The binder covers a patch on the WSC domain of ARB_07870, a protein from Arthroderma benhamiae. The patch consists of a largely hydrophobic stretch of strand, together with neighbouring strands and loops that carry tyrosines and charged side chains.

Target sequence: DYTFDGCYTDTPESRALTSAAFVKENMTIAACSSLCKGYQFFGLEYGTECYCGDTRSNSSMQAPKSECNQPCGGDSSETCGAGYRIAIYKDD

Starting design, a nanobody (VHH): QLQLVESGGGLVQAGGSMRLSCAASRNVFFYWVGWHRQAPGKQRELVAKIFAQTTEYADSVKGRFTISRDNTKNTVYLQMNSLKVEDTAVYYCAAQMLHSPEIYWGQGTQVTVSS

In silico complex, binder last:
Amino acid sequence: DYTFDGCYTDTPESRALTSAAFVKENMTIAACSSLCKGYQFFGLEYGTECYCGDTRSNSSMQAPKSECNQPCGGDSSETCGAGYRIAIYKDD
Amino acid sequence: QLQLVESGGGLVQAGGSMRLSCAASRNVFFYWVGWHRQAPGKQRELVAKIFAQTTEYADSVKGRFTISRDNTKNTVYLQMNSLKVEDTAVYYCAAQMLHSPEIYWGQGTQVTVSS
């Protein structure tokens, strides 16, 4: 099971999660969880981006949860990070 | 300072195959890297693009063209099969970081498909 780990800063030049990535117009938290099955972390950014990784980069700093408030492309009742903000989930 | 170098273009008969390569001067895994083409008198159009594990294709090339990458060589490929005369164009490699307006372009390589 994955649980919310936090909202983190993120940039195209230095990604928090670097093992895999997917872009889907209809992205949801559940879709990203499925795409990243087997990774320690998954993260959502900009409503449509999904990143997977087994480590979280030290370059990404924790940010207030309210900054990861962009609706998911596939489910506007959920949030999927924001511009330059990745909402990270960790496998327990 | 991202530099892109295309290779693999040339003359080919209709129905034939050709593979284009775009070598990048640095890792482009988290860029949209794509192939665009411009035929004489026409606007430049996107053919295919790849970002990490996600690919997109123009309708006119679906099923005939395949974009792929080799991250160990920082290279993106366009495999073009079942070529048609209308595929004749200059093909350009382009890379764009997500959410950036800046697009890096290669110099282009001519693909000519003869009947």

Structures and outcomes alike are computed, so a prediction rather than an assay decides how each mutant fares. Numbering runs sequentially along each chain and follows no antibody scheme. Each mutant is made from the baseline, the best design so far, and only a mutant that improves on it is carried forward.

The first mutant has aspartate in place of Gln53 in CDR2. The glutamine lies against target Ala20 and Phe22 and hydrogen-bonds to the backbone of Ala21 through both main chain and side chain. The edit leaves predicted affinity essentially unaltered. Aspartate keeps both bonds and the Phe22 contact, which may be why a little lost packing, here and in CDR1, is tolerated.

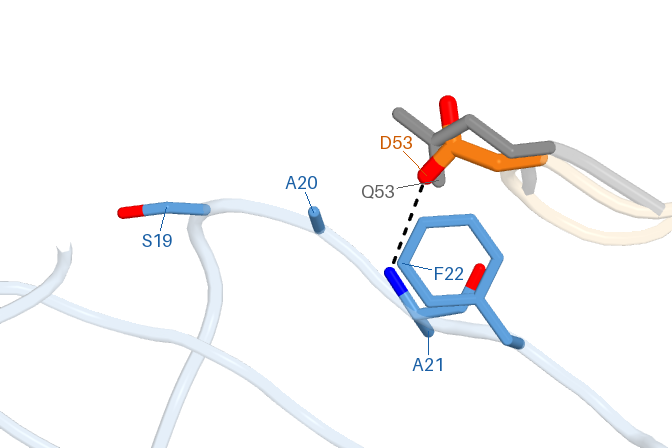
Aspartate (orange) in place of Gln53 (gray), with target Ser19 to Phe22 in blue. Dashes in these pictures mark polar contacts in a single prediction; the description keeps to bonds found in a majority of the models.

Methionine in place of Gln53 comes with phenylalanine in place of Met97, a CDR3 residue resting on target Pro12 and Glu13. The computed verdict is strongly detrimental. The binder can no longer be placed reliably, so there are no contacts to show which edit is responsible.

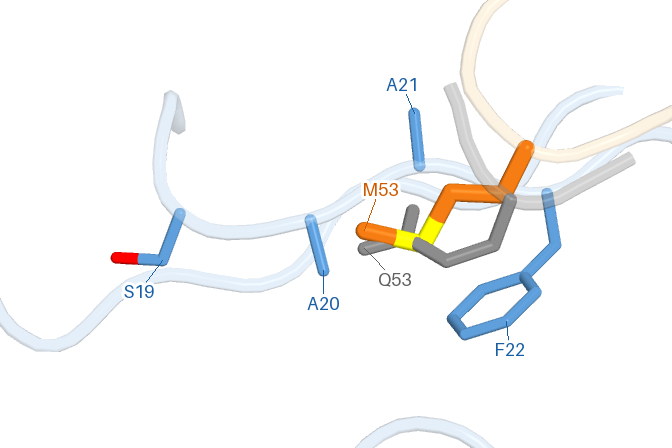
Methionine in place of Gln53, beside target Ala20, Ala21 and Phe22.

The next mutant has serine in place of Phe30 in CDR1 and tryptophan in place of His99 in CDR3. The phenylalanine sits among target Arg15, Thr18, Ala21 and Tyr51, while the histidine touches target Tyr46 and hydrogen-bonds to Glu49. Judged against the baseline, the predicted hold is far looser. No dependable binding geometry emerges, and the loss of either set of contacts could be the cause.

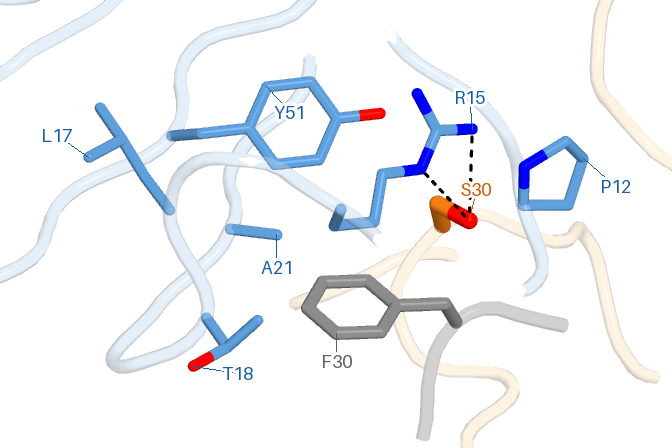
Serine in place of Phe30, with target Arg15, Thr18, Ala21 and Tyr51.

Tyrosine in place of Phe51 adds a hydroxyl to a CDR2 ring that leans on target Val23. Modelled binding holds about steady. The new ring keeps that contact and hydrogen-bonds to the target's own Tyr51. Losses elsewhere may offset the gain: binder Trp32 leaves target Val23, and binder Gln53 gives up its Ala20 contact and its main-chain bond to Ala21.

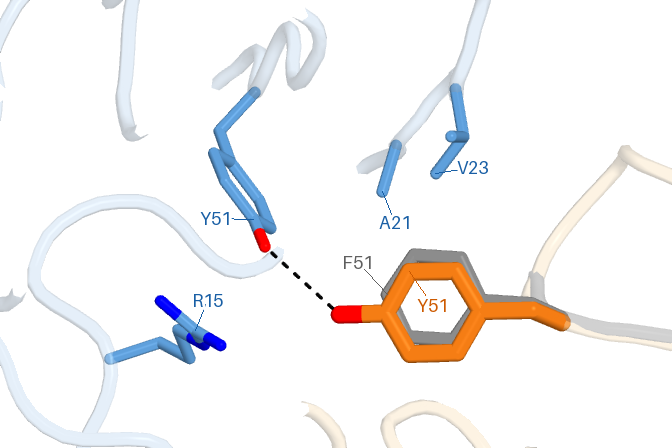
Tyrosine in place of binder Phe51, with target Val23 and Tyr51.

Leucine in place of Phe51 and isoleucine in place of His99 remove the rings that meet target Val23 and Tyr46, along with the bonding partner of Glu49. Given these edits, predicted binding drops sharply. With the binder's position uncertain, their effects cannot be separated.

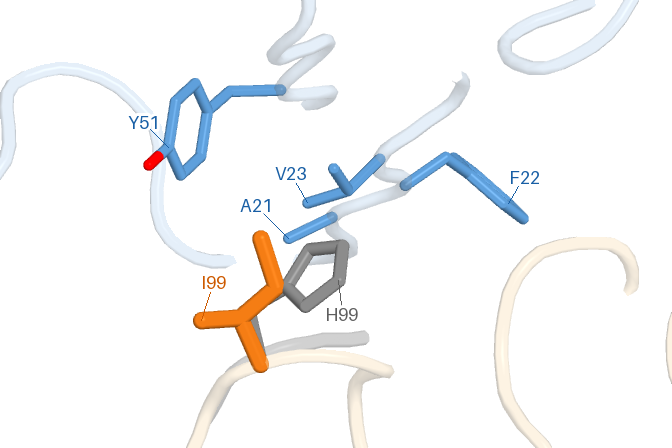
Isoleucine in place of His99, with the old binder overlaid on the new pose and target Ala21, Phe22, Val23 and Tyr51 drawn.

Asparagine in place of Gln53 shortens the amide bonded to target Ala21, and arginine in place of His99 lengthens the side chain facing target Tyr46 and Glu49. Together they greatly increase predicted affinity, and this mutant becomes the baseline. Asparagine retains the glutamine's contacts. Arginine still lies against Tyr46 and forms salt bridges with target Glu45 and Glu49. That pairing plausibly outweighs repulsion from the target's nearby Arg15, although the asparagine may also contribute.

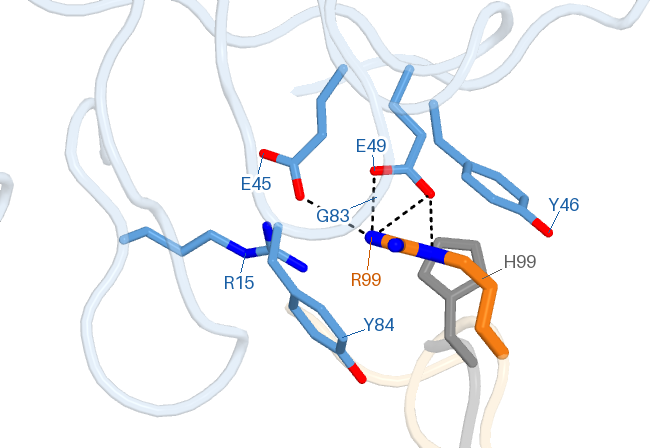
Arginine in place of His99, with target Arg15, Glu45, Tyr46 and Glu49.

Tyrosine in place of Phe30 and leucine in place of Ala52, in CDR2, enlarge two residues that both touch target Ala21. The pair is predicted to be highly detrimental. Crowding near the strand is one possibility, but the complex is too uncertain to confirm it.

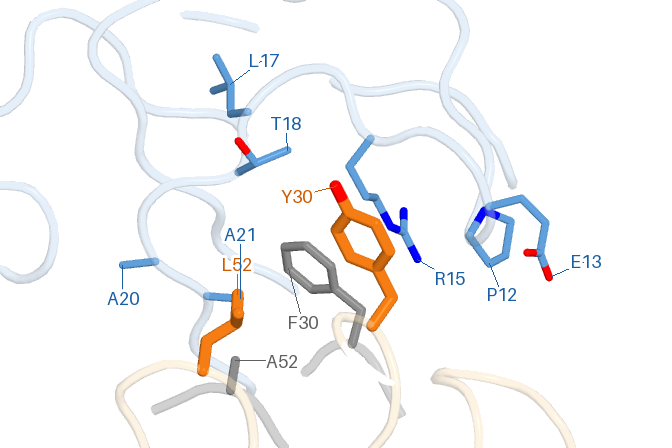
Tyrosine in place of Phe30 and leucine in place of Ala52, near target Arg15, Thr18, Ala20 and Ala21.

Glutamine returns in place of Asn53, along target Ala20 to Phe22, together with isoleucine in place of Thr55, a CDR2 residue with no lasting target contact. The modelled hold is looser than the baseline's. Glutamine makes the same contacts as asparagine, isoleucine stays off the target, and binder Trp32 loses touch with target Val23. These small differences do not clearly explain the result.

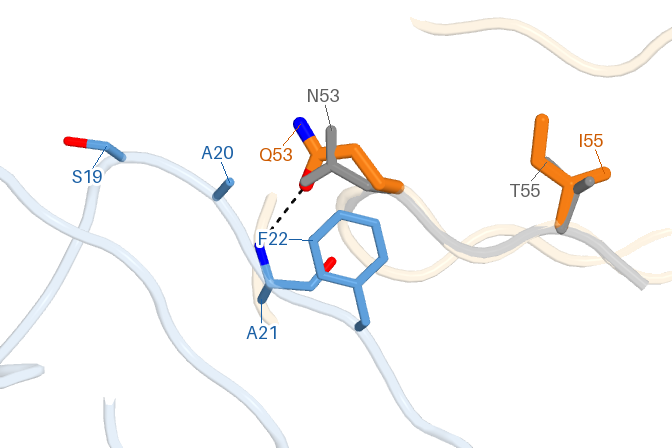
Glutamine in place of Asn53 and isoleucine in place of Thr55, with target Ser19 to Phe22.

Proline in place of Leu98 changes a CDR3 residue that rests against target Glu49. Predicted binding improves, and the proline joins the baseline. It only grazes target Pro12, Arg15 and Glu49, but binder Phe51 now reaches target Tyr51, and binder Thr54 settles against Val23. The benefit may be indirect, through the shape proline gives this particular loop sequence.

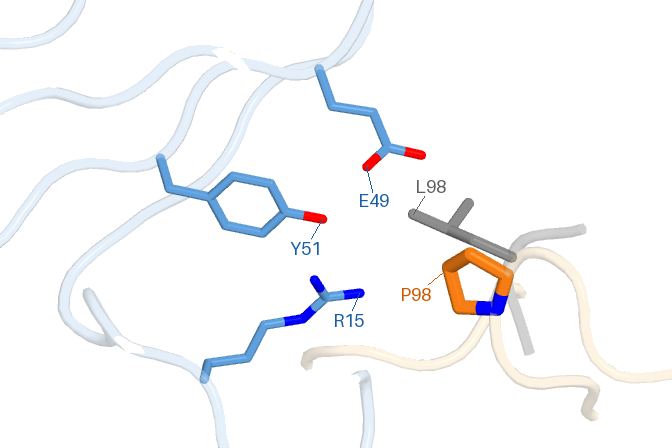
Proline in place of Leu98, with target Arg15, Glu49 and Tyr51.

Glycine in place of Ala52 removes a methyl group beside target Ala21, while glutamine in place of Met97 brings a polar group to target Pro12 and Glu13. With both edits, computed binding rises, and both enter the baseline. Glycine makes only faint contact with Ala21, glutamine keeps Pro12, and binder Phe51 gains a contact with Ala21. The smaller residue may let CDR2 sit closer, though neither edit can take the credit alone.

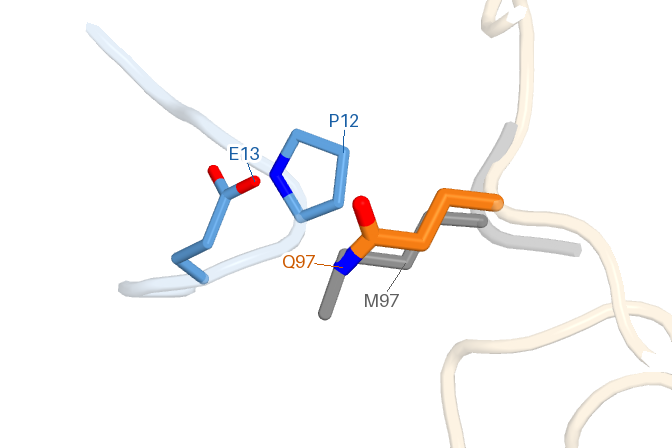
Glutamine in place of Met97, with target Pro12 and Glu13.

Leucine in place of Trp32 shrinks a CDR1 side chain that touches target Val23. The edit greatly decreases predicted affinity. Leucine finds no stable contact, and binder Phe51 loses target Ala21, although binder Thr54 picks up Phe22. The large indole probably both reaches the target and supports the binder's packing around it.

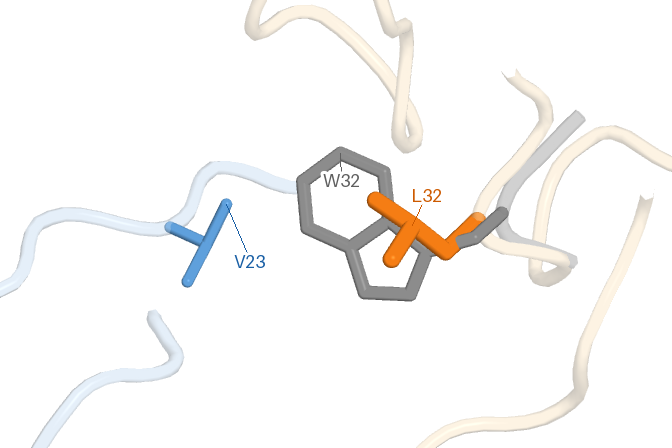
Leucine in place of Trp32, with target Val23.

Leucine goes back in place of Pro98, which at this stage brushes target Pro12, Arg15, Glu49 and Tyr84. The computed effect is inconsequential, so proline stays. Leucine regains Glu49 while binder Gln97 loses Pro12, perhaps an even trade. Proline's earlier advantage seems to depend on context, since binder positions 52 and 97 have changed in between.

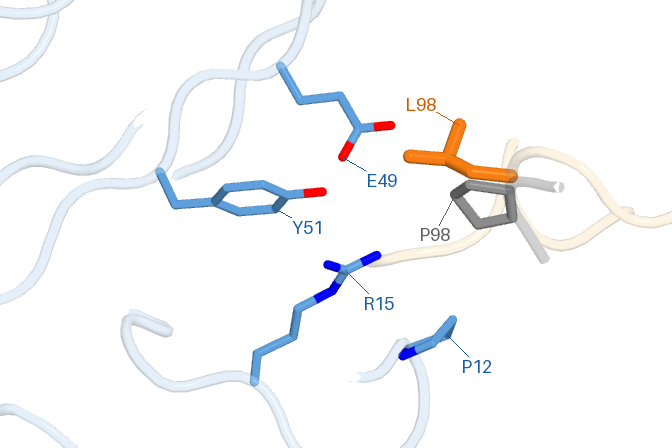
Leucine in place of Pro98, with target Pro12, Arg15, Glu49 and Tyr51.

Phenylalanine in place of Asn53 and valine in place of Gln97 replace the amides that meet the target's Ala20 to Phe22 stretch and Pro12, respectively. Against the baseline, the expected grip is weaker. The packing and the main-chain bond survive, but phenylalanine cannot make the side-chain hydrogen bond to Ala21. That loss is a plausible cause, though valine may share the blame.

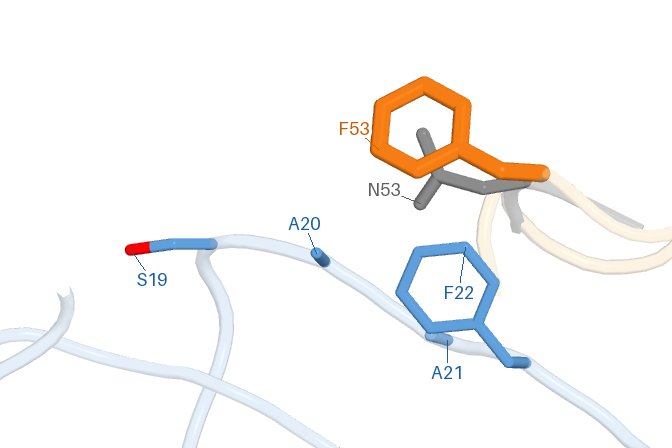
Phenylalanine in place of Asn53, beside target Ala20, Ala21 and Phe22.

Serine in place of Phe30, the ring amid target Arg15, Thr18, Ala21 and Tyr51, is now paired with leucine in place of Thr54, a CDR2 residue that touches target Val23 and bonds to its backbone. Predicted binding worsens greatly. Serine hydrogen-bonds to Arg15 and touches Tyr51, and binder Phe29 takes over much of the vacated surface. Leucine meets Phe22 and Val23 but loses the backbone bond, and binder Phe51 and Gln97 each lose a contact. The new packing apparently fails to make up for the combined losses.

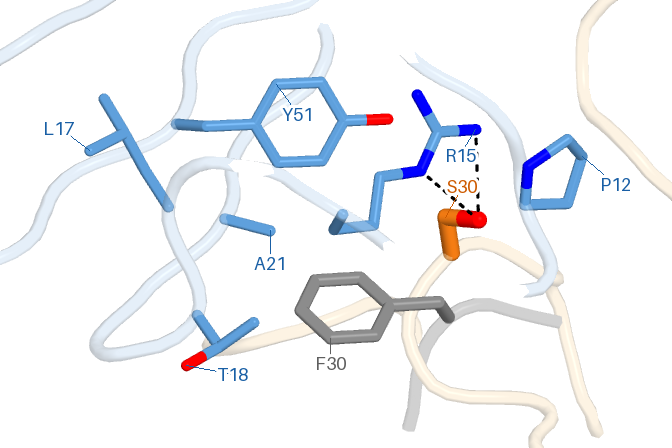
Serine in place of Phe30, among target Arg15, Thr18, Ala21 and Tyr51.

Methionine in place of Gly52 adds a long side chain where the binder just skims target Ala21. Modelled binding falls steeply, and the binder has no well-defined placement. The likeliest reading is that this position has little room.

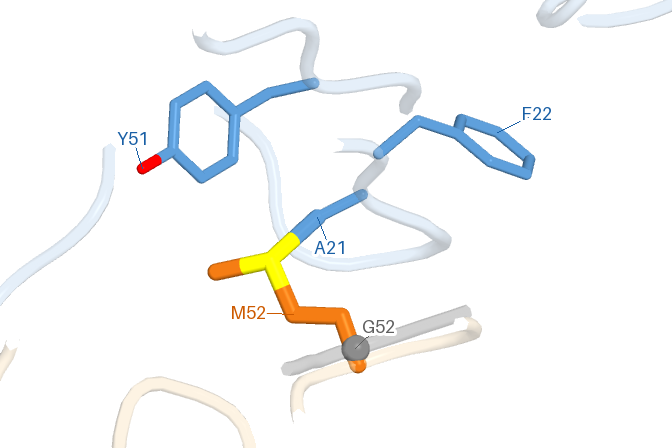
Methionine in place of Gly52, with target Ala21, Phe22 and Tyr51.

Leucine in place of Phe30 swaps the ring on target Arg15, Thr18, Ala21 and Tyr51 for a branched chain. This does not appreciably alter predicted affinity, and phenylalanine stays. Leucine keeps Arg15 and Thr18, while binder Gln97 gains a hydrogen bond to the backbone of target Pro12. A smaller hydrophobic group appears sufficient, perhaps helped by that bond.

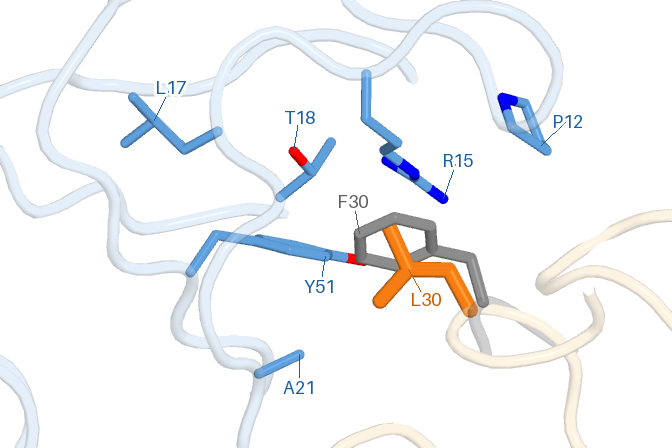
Leucine in place of Phe30, with target Arg15, Thr18, Ala21 and Tyr51.

Phenylalanine in place of Arg99 puts a neutral ring where the binder lies on target Tyr46 and pairs with Glu45 and Glu49, close to Arg15. The predicted effect is severely detrimental. The ring contacts target Tyr46, Gly83 and Tyr84, but both salt bridges vanish and binder Phe51 loses Ala21. Complementary charge seems to matter more here than added packing.

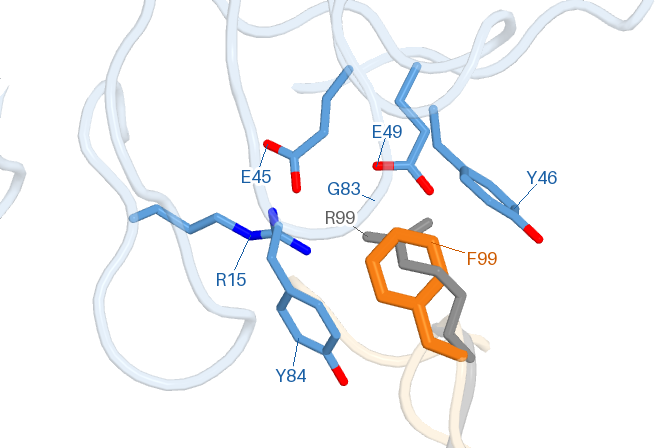
Phenylalanine in place of Arg99, with target Glu45, Tyr46, Glu49, Gly83 and Tyr84.

The best design overall carries Gly52, Asn53, Gln97, Pro98 and Arg99. Its interface is modelled with confidence, and it is predicted to bind far better than the starting nanobody.

Final sequence: QLQLVESGGGLVQAGGSMRLSCAASRNVFFYWVGWHRQAPGKQRELVAKIFGNTTEYADSVKGRFTISRDNTKNTVYLQMNSLKVEDTAVYYCAAQQPRSPEIYWGQGTQVTVSS

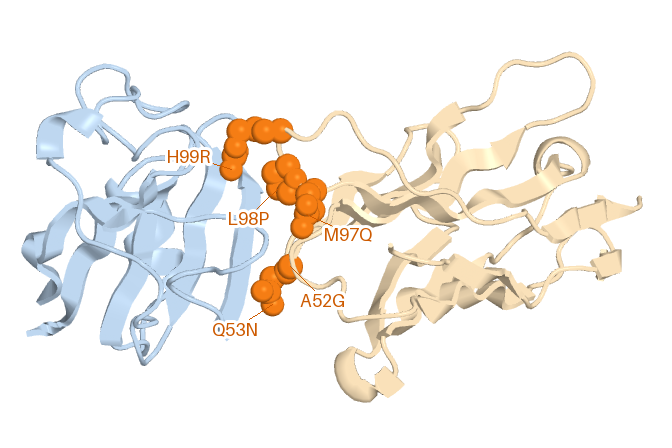
The whole final complex, with the target pale blue, the binder pale orange and the side chains that differ from the start as orange spheres.

The predictions favor a binder that both follows the target's Ala20 to Val23 strand and offers a positive charge to Glu45 and Glu49. Arginine at binder position 99 supplies the charge. Along the strand, they favor a large tryptophan at 32, an aromatic ring at 51, a very small residue at 52, and polar side chains at 53 and 54, such as asparagine and threonine, that can bond to the target's backbone. Position 30 suits a hydrophobic phenylalanine or leucine, and beside Gln97, position 98 accepts either proline or leucine.

The clearest things to avoid, each seen as a single edit, are a long side chain at 52, a cut down to leucine at 32 and a neutral ring in place of the arginine at 99. Serine or tyrosine at 30 and hydrophobic residues at 53 or 54 also look unfavorable in the predictions, though that evidence comes only from paired edits.